The target is a protein from Clostridiaceae annotated as a putative DNA polymerase III subunit epsilon, and the sequence used here may be a single domain of it. In bacteria, the epsilon subunit is the proofreading exonuclease of the replicative polymerase. The binder is a 72-residue minibinder.

Target sequence: MKSIFLDTETTGLRPGQIAQLTYIVEEDKQLVGIKNYFFQVDSMDIEAEKVHGFSREKLEILSEGFTFGDLSEEIQEDFYEGIIIAHNIGFDKKFLEAEFQRIFELPGYSKEFCTMEYFRNIVKIPSRNGIGYKNPKLEEVVNYYNIDKDLILDRTKMLFGCEDIGFHDARYDVMAMYMSCLKSKNRETVCSPFWNEPLEIFNK

Starting binder sequence: MTRARRKRARRREQGQPPPAQFSASSDDPEERLFLQLMRQLLQELVNGDEPSPEREELIREIREFQREVRRR

Co-folded model of the target and the binder:
Amino acid sequence: MKSIFLDTETTGLRPGQIAQLTYIVEEDKQLVGIKNYFFQVDSMDIEAEKVHGFSREKLEILSEGFTFGDLSEEIQEDFYEGIIIAHNIGFDKKFLEAEFQRIFELPGYSKEFCTMEYFRNIVKIPSRNGIGYKNPKLEEVVNYYNIDKDLILDRTKMLFGCEDIGFHDARYDVMAMYMSCLKSKNRETVCSPFWNEPLEIFNK
Amino acid sequence: MTRARRKRARRREQGQPPPAQFSASSDDPEERLFLQLMRQLLQELVNGDEPSPEREELIREIREFQREVRRR
């Protein structure tokens, strides 16, 4: 089964459009694919732009005019019968479903896994109300494993062949999540009741 | 070939620079080697942070691959 570690930057908090989709595909302990896509979008909420730095005008250049629909078949093929993995997967899933619904297609994946829920009971940051643990931010997971942010950035640049990484870039976040999953395999029992089979990065 | 694949092929034939979009697939032998080197490098995270000549060589090979990709 393919494991698709993904992250998105979007036009807002409600499903409009995906501005950036980044993913790493792993199968049988191997990286079998990576993608970073920018998409042309119809509009961009000012608050979303403040977060990730991608204006509609920047996306016209970065996307080369490609829309989500133009690239959807390649994405669907990569997702086919796979498990999509993200930090707070419910957010990214809403946008993926909305984009594919607009073109009358299915996303292709068969399963999902939320690293935020997975890491909640590992990182164990007390909730504000004193009952249980809060959902950790990805940065808090990275801190728990003592992963150097400059190392994450360097590995991101090496993997994606990029130099211009902003405040919120899906390439950085996918790398941070992937590296945190690697650390988790070394320190924690990697056993999830939500997966048919273990992820290749947890096989150590 | 999808519409997006045809658009990318046409841009390459016209000599346009690659976009910020990036991809690599194990279906292509050079990209497979790159992905293998990257996985090996990322796996070193679980073995510790100690520098080594082997890690430095791995980094050098990966950076050379990326430079070659940018020249295309």

No binding experiment stands behind this account: the structures are modelled, and every effect on binding is a model's prediction.

The target site has three parts. One is a strand running from L31 to F38, with backbone positions open to pairing. Beside it lies a helix rich in acidic residues, including D70, E74 and E77. The third part is a pair of helices offering greasy side chains (M158, L159, M175, M179, L182) among basic ones (R155, K183). In the starting binder, arginines on helix 1 face the acidic helix, strand 1 pairs with the target strand through positions 22, 24 and 26, and helix 2 lays L35, M38, L41 and L42 over the greasy surface. Helix 3 adds contacts around M158 and G161. The starting design is the first baseline.

The first mutant carries three substitutions: F to V at position 22, L to D at position 45 and R to Y at position 70. In the baseline, F22 on strand 1 contacts target I34 and F160 and pairs through its backbone with N36. L45 on helix 2 lies against M179 and K183, and R70 on helix 3 forms a salt bridge with E163. Computed binding goes up, and all three substitutions enter the baseline. V22 keeps the N36 pairing and the F160 contact, D45 forms a salt bridge with R155, and Y70 reaches L159, F160 and G161. The new acid beside a basic target residue probably helps, though this mutant cannot separate the three effects.

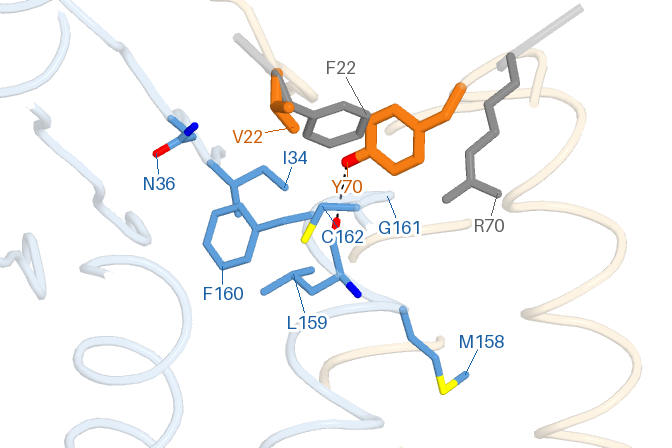
F to V at position 22 and R to Y at position 70, with the old side chains gray, the new ones orange and target residues including I34, N36, L159 and F160 blue. The close-ups each come from a single predicted structure, whose polar contacts are dashed; the text counts only contacts that most of the models share.

The next mutant changes L to Y at position 41 and Q to H at position 66. L41, on helix 2, contacts target R155 and M158; Q66, on helix 3, contacts M158 and hydrogen-bonds through its side chain to the backbone of K157 and M158. The result is expected to be a weaker binder, so the baseline stands. Y41 keeps only M158, H66 holds no lasting contact, and neighboring Y70 loses its hold on L159 and F160. The lost hydrogen bonds at position 66 are a likely contributor.

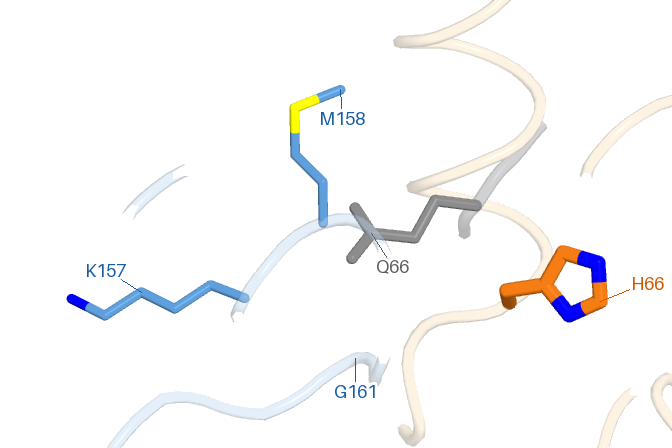
Q to H at position 66, near target residues K157, M158 and G161.

Three substitutions follow together: P to R at position 19, A to E at position 20 and R to K at position 39. P19 has no steady partner and A20 only grazes target N36. R39, on helix 2, forms a salt bridge with E26, bonds to the backbone of K29 and contacts L31 and Y178. Computed binding is essentially unchanged, and the baseline is kept. K39 retains the E26 salt bridge and the K29 bond but leaves Y178, while E20 gains a salt bridge with R171. Lysine plausibly serves at position 39 because it keeps the positive charge.

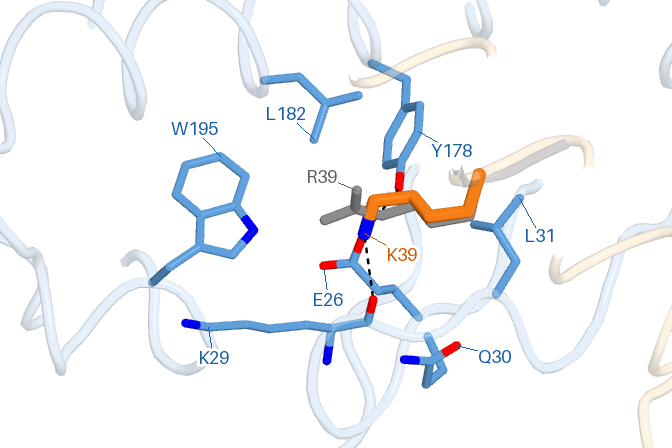
R to K at position 39, with target residues E26, K29, L31 and Y178 among those drawn.

Another mutant combines A to Y at position 24, L to Q at position 35 and D to G at position 45. A24 pairs by backbone with target I34 and touches its side chain; L35 covers L31, V32 and I34; D45 holds the R155 salt bridge. Computed binding drops sharply, and none of the three is carried forward. Y24 keeps its pairing, and Q35 even adds hydrogen bonds to the backbone of G33 and I34, but G45 has no side chain to offer R155. The lost charge at position 45 and a polar group on a greasy patch at 35 are both plausible causes.

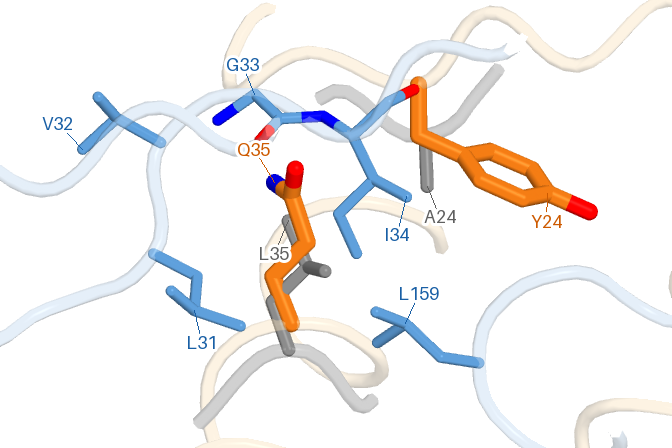
L to Q at position 35 and A to Y at position 24, beside target residues L31, V32, G33, I34 and L159.

The substitutions R to H at position 8 and V to W at position 46 come next. R8, on helix 1, rests against target F66, and V46, on helix 2, nestles among M179, L182 and K183. This mutant is expected to be a weaker binder, and the baseline does not change. H8 finds no steady partner. W46 contacts K183 and N186 but gives up M179 and L182, perhaps because the larger ring system does not fit where valine did.

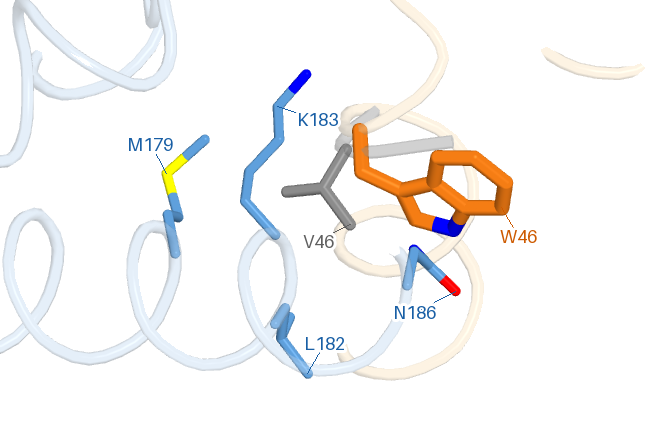
V to W at position 46, with target residues M179, L182, K183 and N186.

A triple mutant places M for R at position 39, E for D at position 45 and F for Q at position 66. The residues replaced are the partner of target E26, the partner of R155, and the side chain bonded to the backbone of K157 and M158. Computed binding goes down, leaving the baseline as it is. E45 preserves its salt bridge, but M39 contacts only L31 and Y178, and F66 only G161. Methionine cannot replace arginine's charge opposite E26, and phenylalanine cannot make glutamine's side-chain hydrogen bonds; either loss may matter.

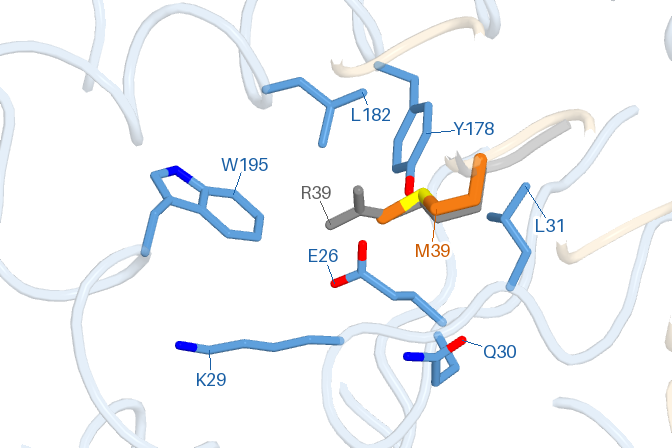
R to M at position 39, facing target residues E26, K29, L31 and Y178, among others.

In the following mutant, R becomes Q at position 12, L becomes K at position 35 and L becomes Y at position 42. R12 makes no steady contact, L35 covers target L31, V32 and I34, and L42 sits among R155, M175, Y178 and M179. The mutant is expected to be a much weaker binder, and the baseline remains. K35 loses V32, Y42 trades M179 for L159, and V22 no longer pairs with N36. A likely reason is the burden of placing a charged lysine against hydrophobic residues, although Y42 may share the blame.

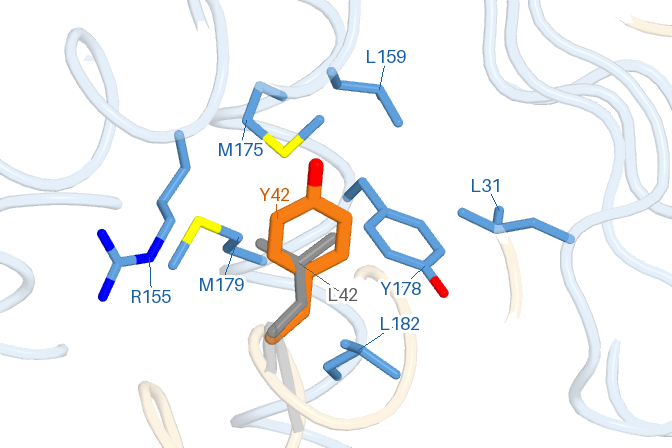
L to Y at position 42, among target residues that include R155, M175, Y178 and M179.

A to H at position 4, A to V at position 24 and F to Q at position 34 are then tested together. A4 has no steady contact, A24 pairs with target I34, and F34, on helix 2, lies against L159. Computed binding goes down, and the baseline holds. H4 only skims F66, L71 and E74, V24 behaves much as alanine did, and Q34 has little left of the L159 contact. Losing an aromatic side chain from a greasy neighbor is the most visible cost.

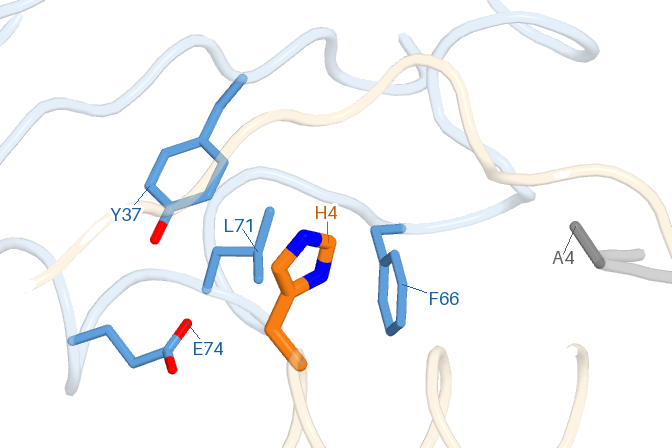
A to H at position 4, with the old binder laid onto the new pose and target residues Y37, F66, L71 and E74.

The next pair is R to W at position 55 and Q to E at position 66. R55, on helix 3, sits close to target R155, a like charge, while Q66 bonds to the backbone of K157 and M158. This too is expected to be a weaker binder than the baseline, which is retained. W55 removes the like charge but makes only slight contact with R155, and E66 loses the hydrogen bonds glutamine made. That loss probably outweighs any relief at position 55.

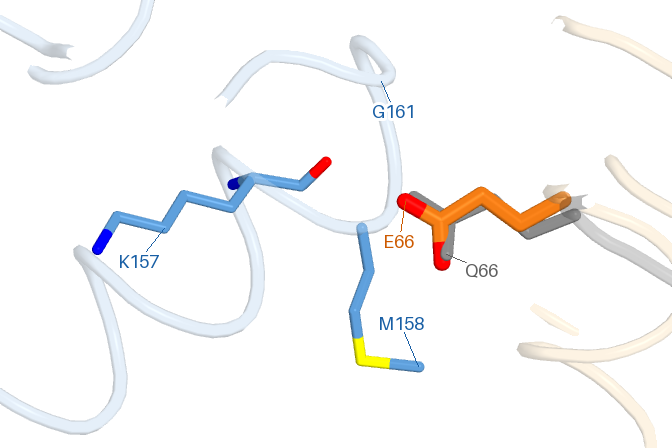
Q to E at position 66, by target residues K157, M158 and G161.

R to H at position 5 and P to V at position 18 alter two residues without steady target contacts in the baseline. No real change in computed binding results, and neither substitution is adopted. H5 remains without a partner and V18 just reaches E64. Positions that contribute little contact plausibly have little to lose.

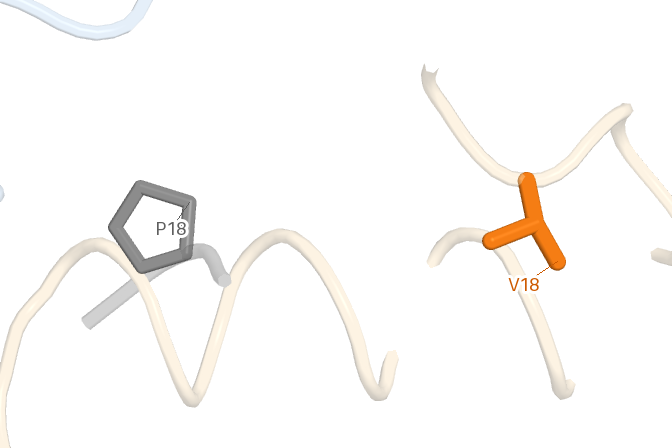
P to V at position 18, with the old binder laid onto the new pose; no target residue lies close enough to be drawn.

V to F at position 22 and Y to R at position 70 restore two starting residues while leaving D45 in place. V22 pairs with target N36 and contacts F160; Y70 contacts L159, F160 and G161. Computed binding stays level, so the baseline keeps V22 and Y70. F22 regains I34, and R70 bonds to the backbone of G161 but leaves L159 and F160. Since the earlier gain survives without V22 and Y70, D45 probably supplies much of it.

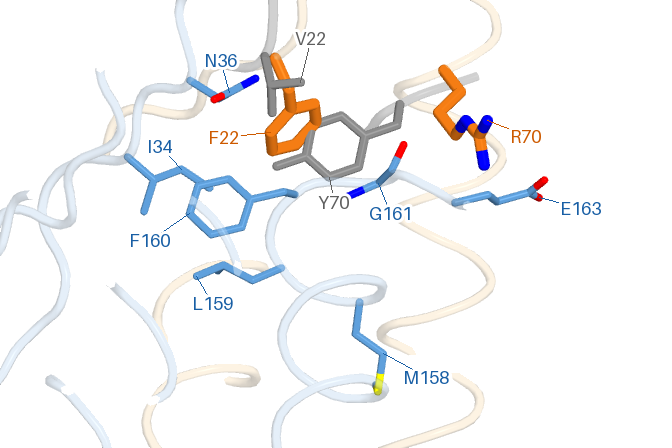
V to F at position 22 and Y to R at position 70, near target residues I34, N36, L159, F160 and G161, among others.

Y to R at position 70 appears again, now with A to P at position 24, where alanine's backbone pairs with target I34. The mutant is expected to be a weaker binder, and the baseline is unchanged. P24 loses the pairing and only brushes G33, and V22 also lets go of N36. R70 was tolerated in the previous mutant, so proline is the likelier cause: it lacks the backbone N–H that strand pairing uses.

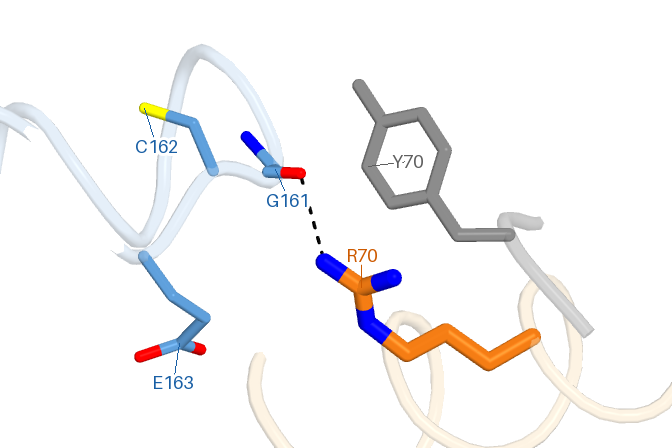
Y to R at position 70, with the old binder laid onto the new pose and target residues G161, C162 and E163.

Next come P to Q at position 18, which has no steady contact, and R to Q at position 63. R63, on helix 3, forms a salt bridge with target D154 and contacts M158. Computed binding barely moves, and the baseline is kept. Q63 loses both partners, while T2 gains E74 and P19 gains E64. The contacts do not clearly explain why losing a salt bridge costs so little; the new contacts may compensate.

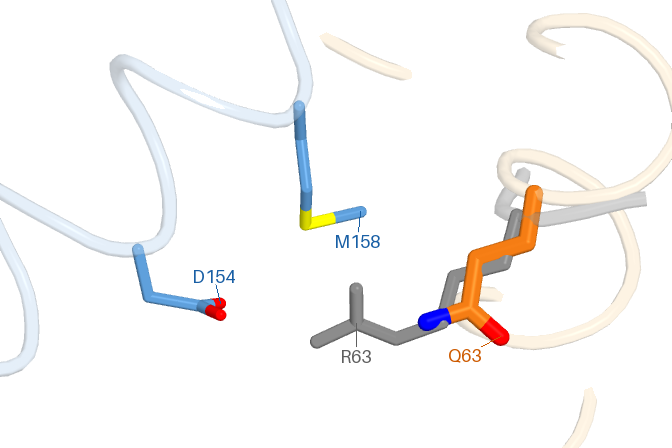
R to Q at position 63, with target residues D154 and M158.

Q to E at position 16 and Q to R at position 36 involve a loop residue without a partner and a helix 2 residue that merely grazes target Q30. The mutant matches the baseline in computed binding and does not replace it. Neither new side chain gains a firm contact, which fits two positions at the margin of the interface.

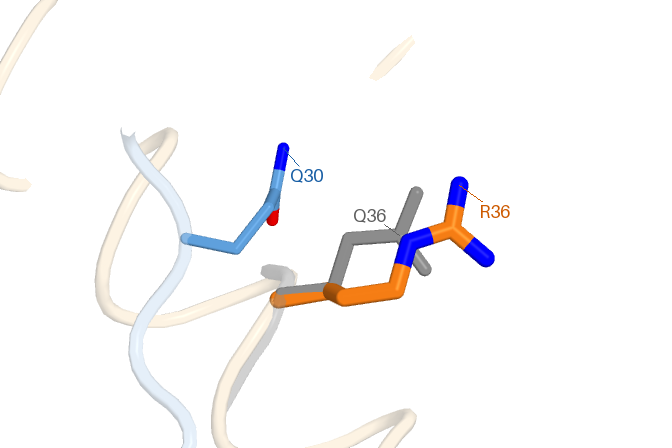
Q to R at position 36, near target residue Q30.

Another triple mutant has R to L at position 8, P to Q at position 17 and L to M at position 42. R8 touches target F66, P17 touches nothing steadily, and L42 fills the space among R155, M175, Y178 and M179. It is expected to bind about as well as the baseline, which stays in place. M42 keeps all those partners except R155, and L8 makes only a light contact with E64. Methionine, like leucine, is hydrophobic and flexible enough to suit this greasy pocket.

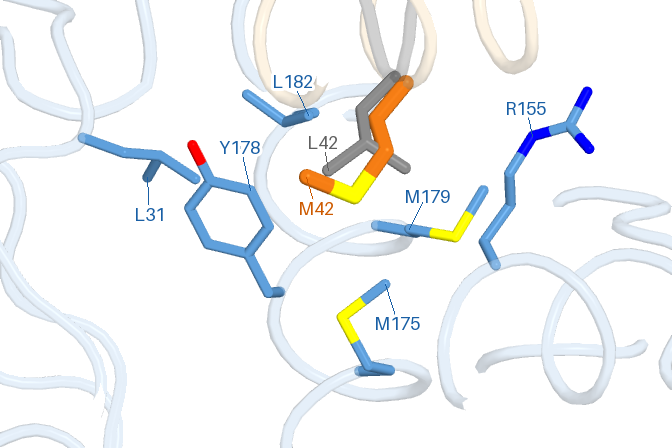
L to M at position 42, among target residues including R155, M175, Y178 and M179.

The strand is changed at two places with A to F at position 24 and S to A at position 26. A24 pairs with and touches target I34; S26 pairs by backbone with V32, and its side chain adds a hydrogen bond to the V32 backbone. Computed binding goes up, and both substitutions join the baseline. F24 and A26 keep the backbone pairing, although A26 loses the side-chain bond. The larger hydrophobic surface of F24 against I34 may help, but the two effects are not separated.

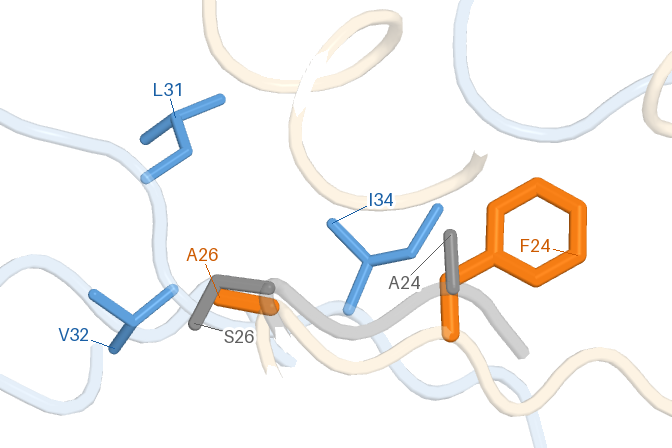
A to F at position 24 and S to A at position 26, along target residues L31, V32 and I34.

With that baseline, R to K at position 3 and R to E at position 10 are tried on helix 1. R3 forms a salt bridge with target D70, while R10 has no steady contact. Computed binding holds steady, and neither change is kept. K3 preserves the salt bridge and also contacts F66, consistent with a need for positive charge rather than for arginine itself.

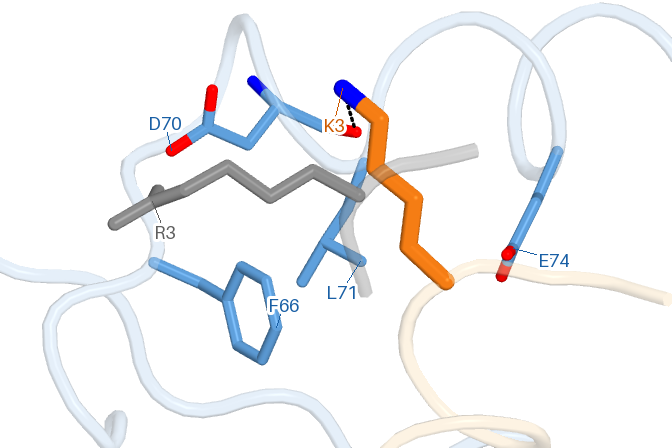
R to K at position 3, with the old binder laid onto the new pose and target residues F66, D70, L71 and E74.

The last mutant pairs S to A at position 23 with Q to N at position 66. S23, on strand 1, hydrogen-bonds to target K35 and contacts Y37; Q66 bonds to the backbone of M158. It is expected to be a weaker binder, so the baseline survives. A23 keeps its contacts but not the hydrogen bond, whereas N66 still reaches the M158 backbone. The missing bond to K35 is one plausible reason, though the shorter side chain at 66 may also contribute.

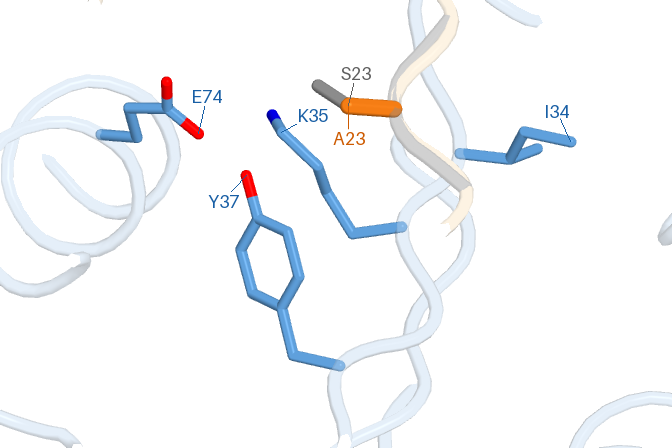
S to A at position 23, beside target residues I34, K35, Y37 and E74.

The best design overall is therefore the starting binder with V22, F24, A26, D45 and Y70, and it is expected to be a stronger binder than the start.

Final binder sequence: MTRARRKRARRREQGQPPPAQVSFSADDPEERLFLQLMRQLLQEDVNGDEPSPEREELIREIREFQREVYRR

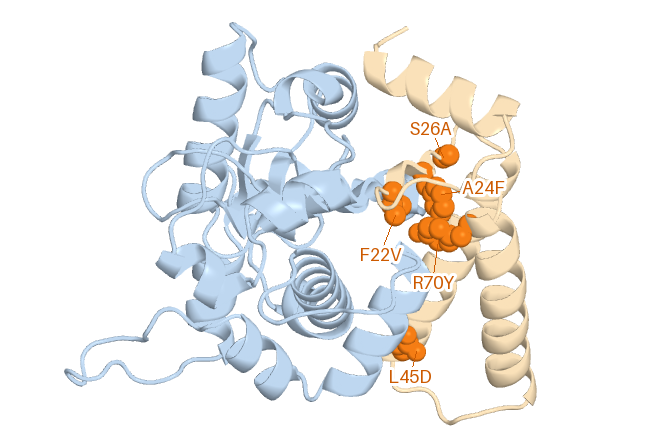
The whole final complex, with the target pale blue, the binder pale orange and the side chains that differ from the start shown as orange spheres.

Taken together, the predictions favor a binder that pairs with the target strand and sets a greasy helix beside it. Positions 22, 24 and 26 carry the backbone pairing with N36, I34 and V32. Position 24 appears to favor phenylalanine and should avoid proline, while 22 accepts valine or phenylalanine. On helix 2, position 35 seems to need a hydrophobic side chain: glutamine and lysine both appear in sharply weakened mutants, though never alone. Leucine or methionine suits position 42, and valine looks safer than tryptophan at 46.

Charge should match its surroundings. An acid at position 45 answers R155, with aspartate the best supported choice; a basic residue at 39 answers E26, and one at 3 answers D70. Glutamine is the prudent choice at position 66, since histidine, phenylalanine, glutamate and asparagine all occur in weaker mutants, each alongside other changes. Position 70 tolerates tyrosine or arginine, and 63 tolerates glutamine despite its lost salt bridge. Positions with little contact, such as 16, 17 and 18, offer freedom but little predicted gain. The main things to avoid are polar or charged groups against the greasy patch, lost charge opposite R155 or E26, and anything that breaks the strand pairing.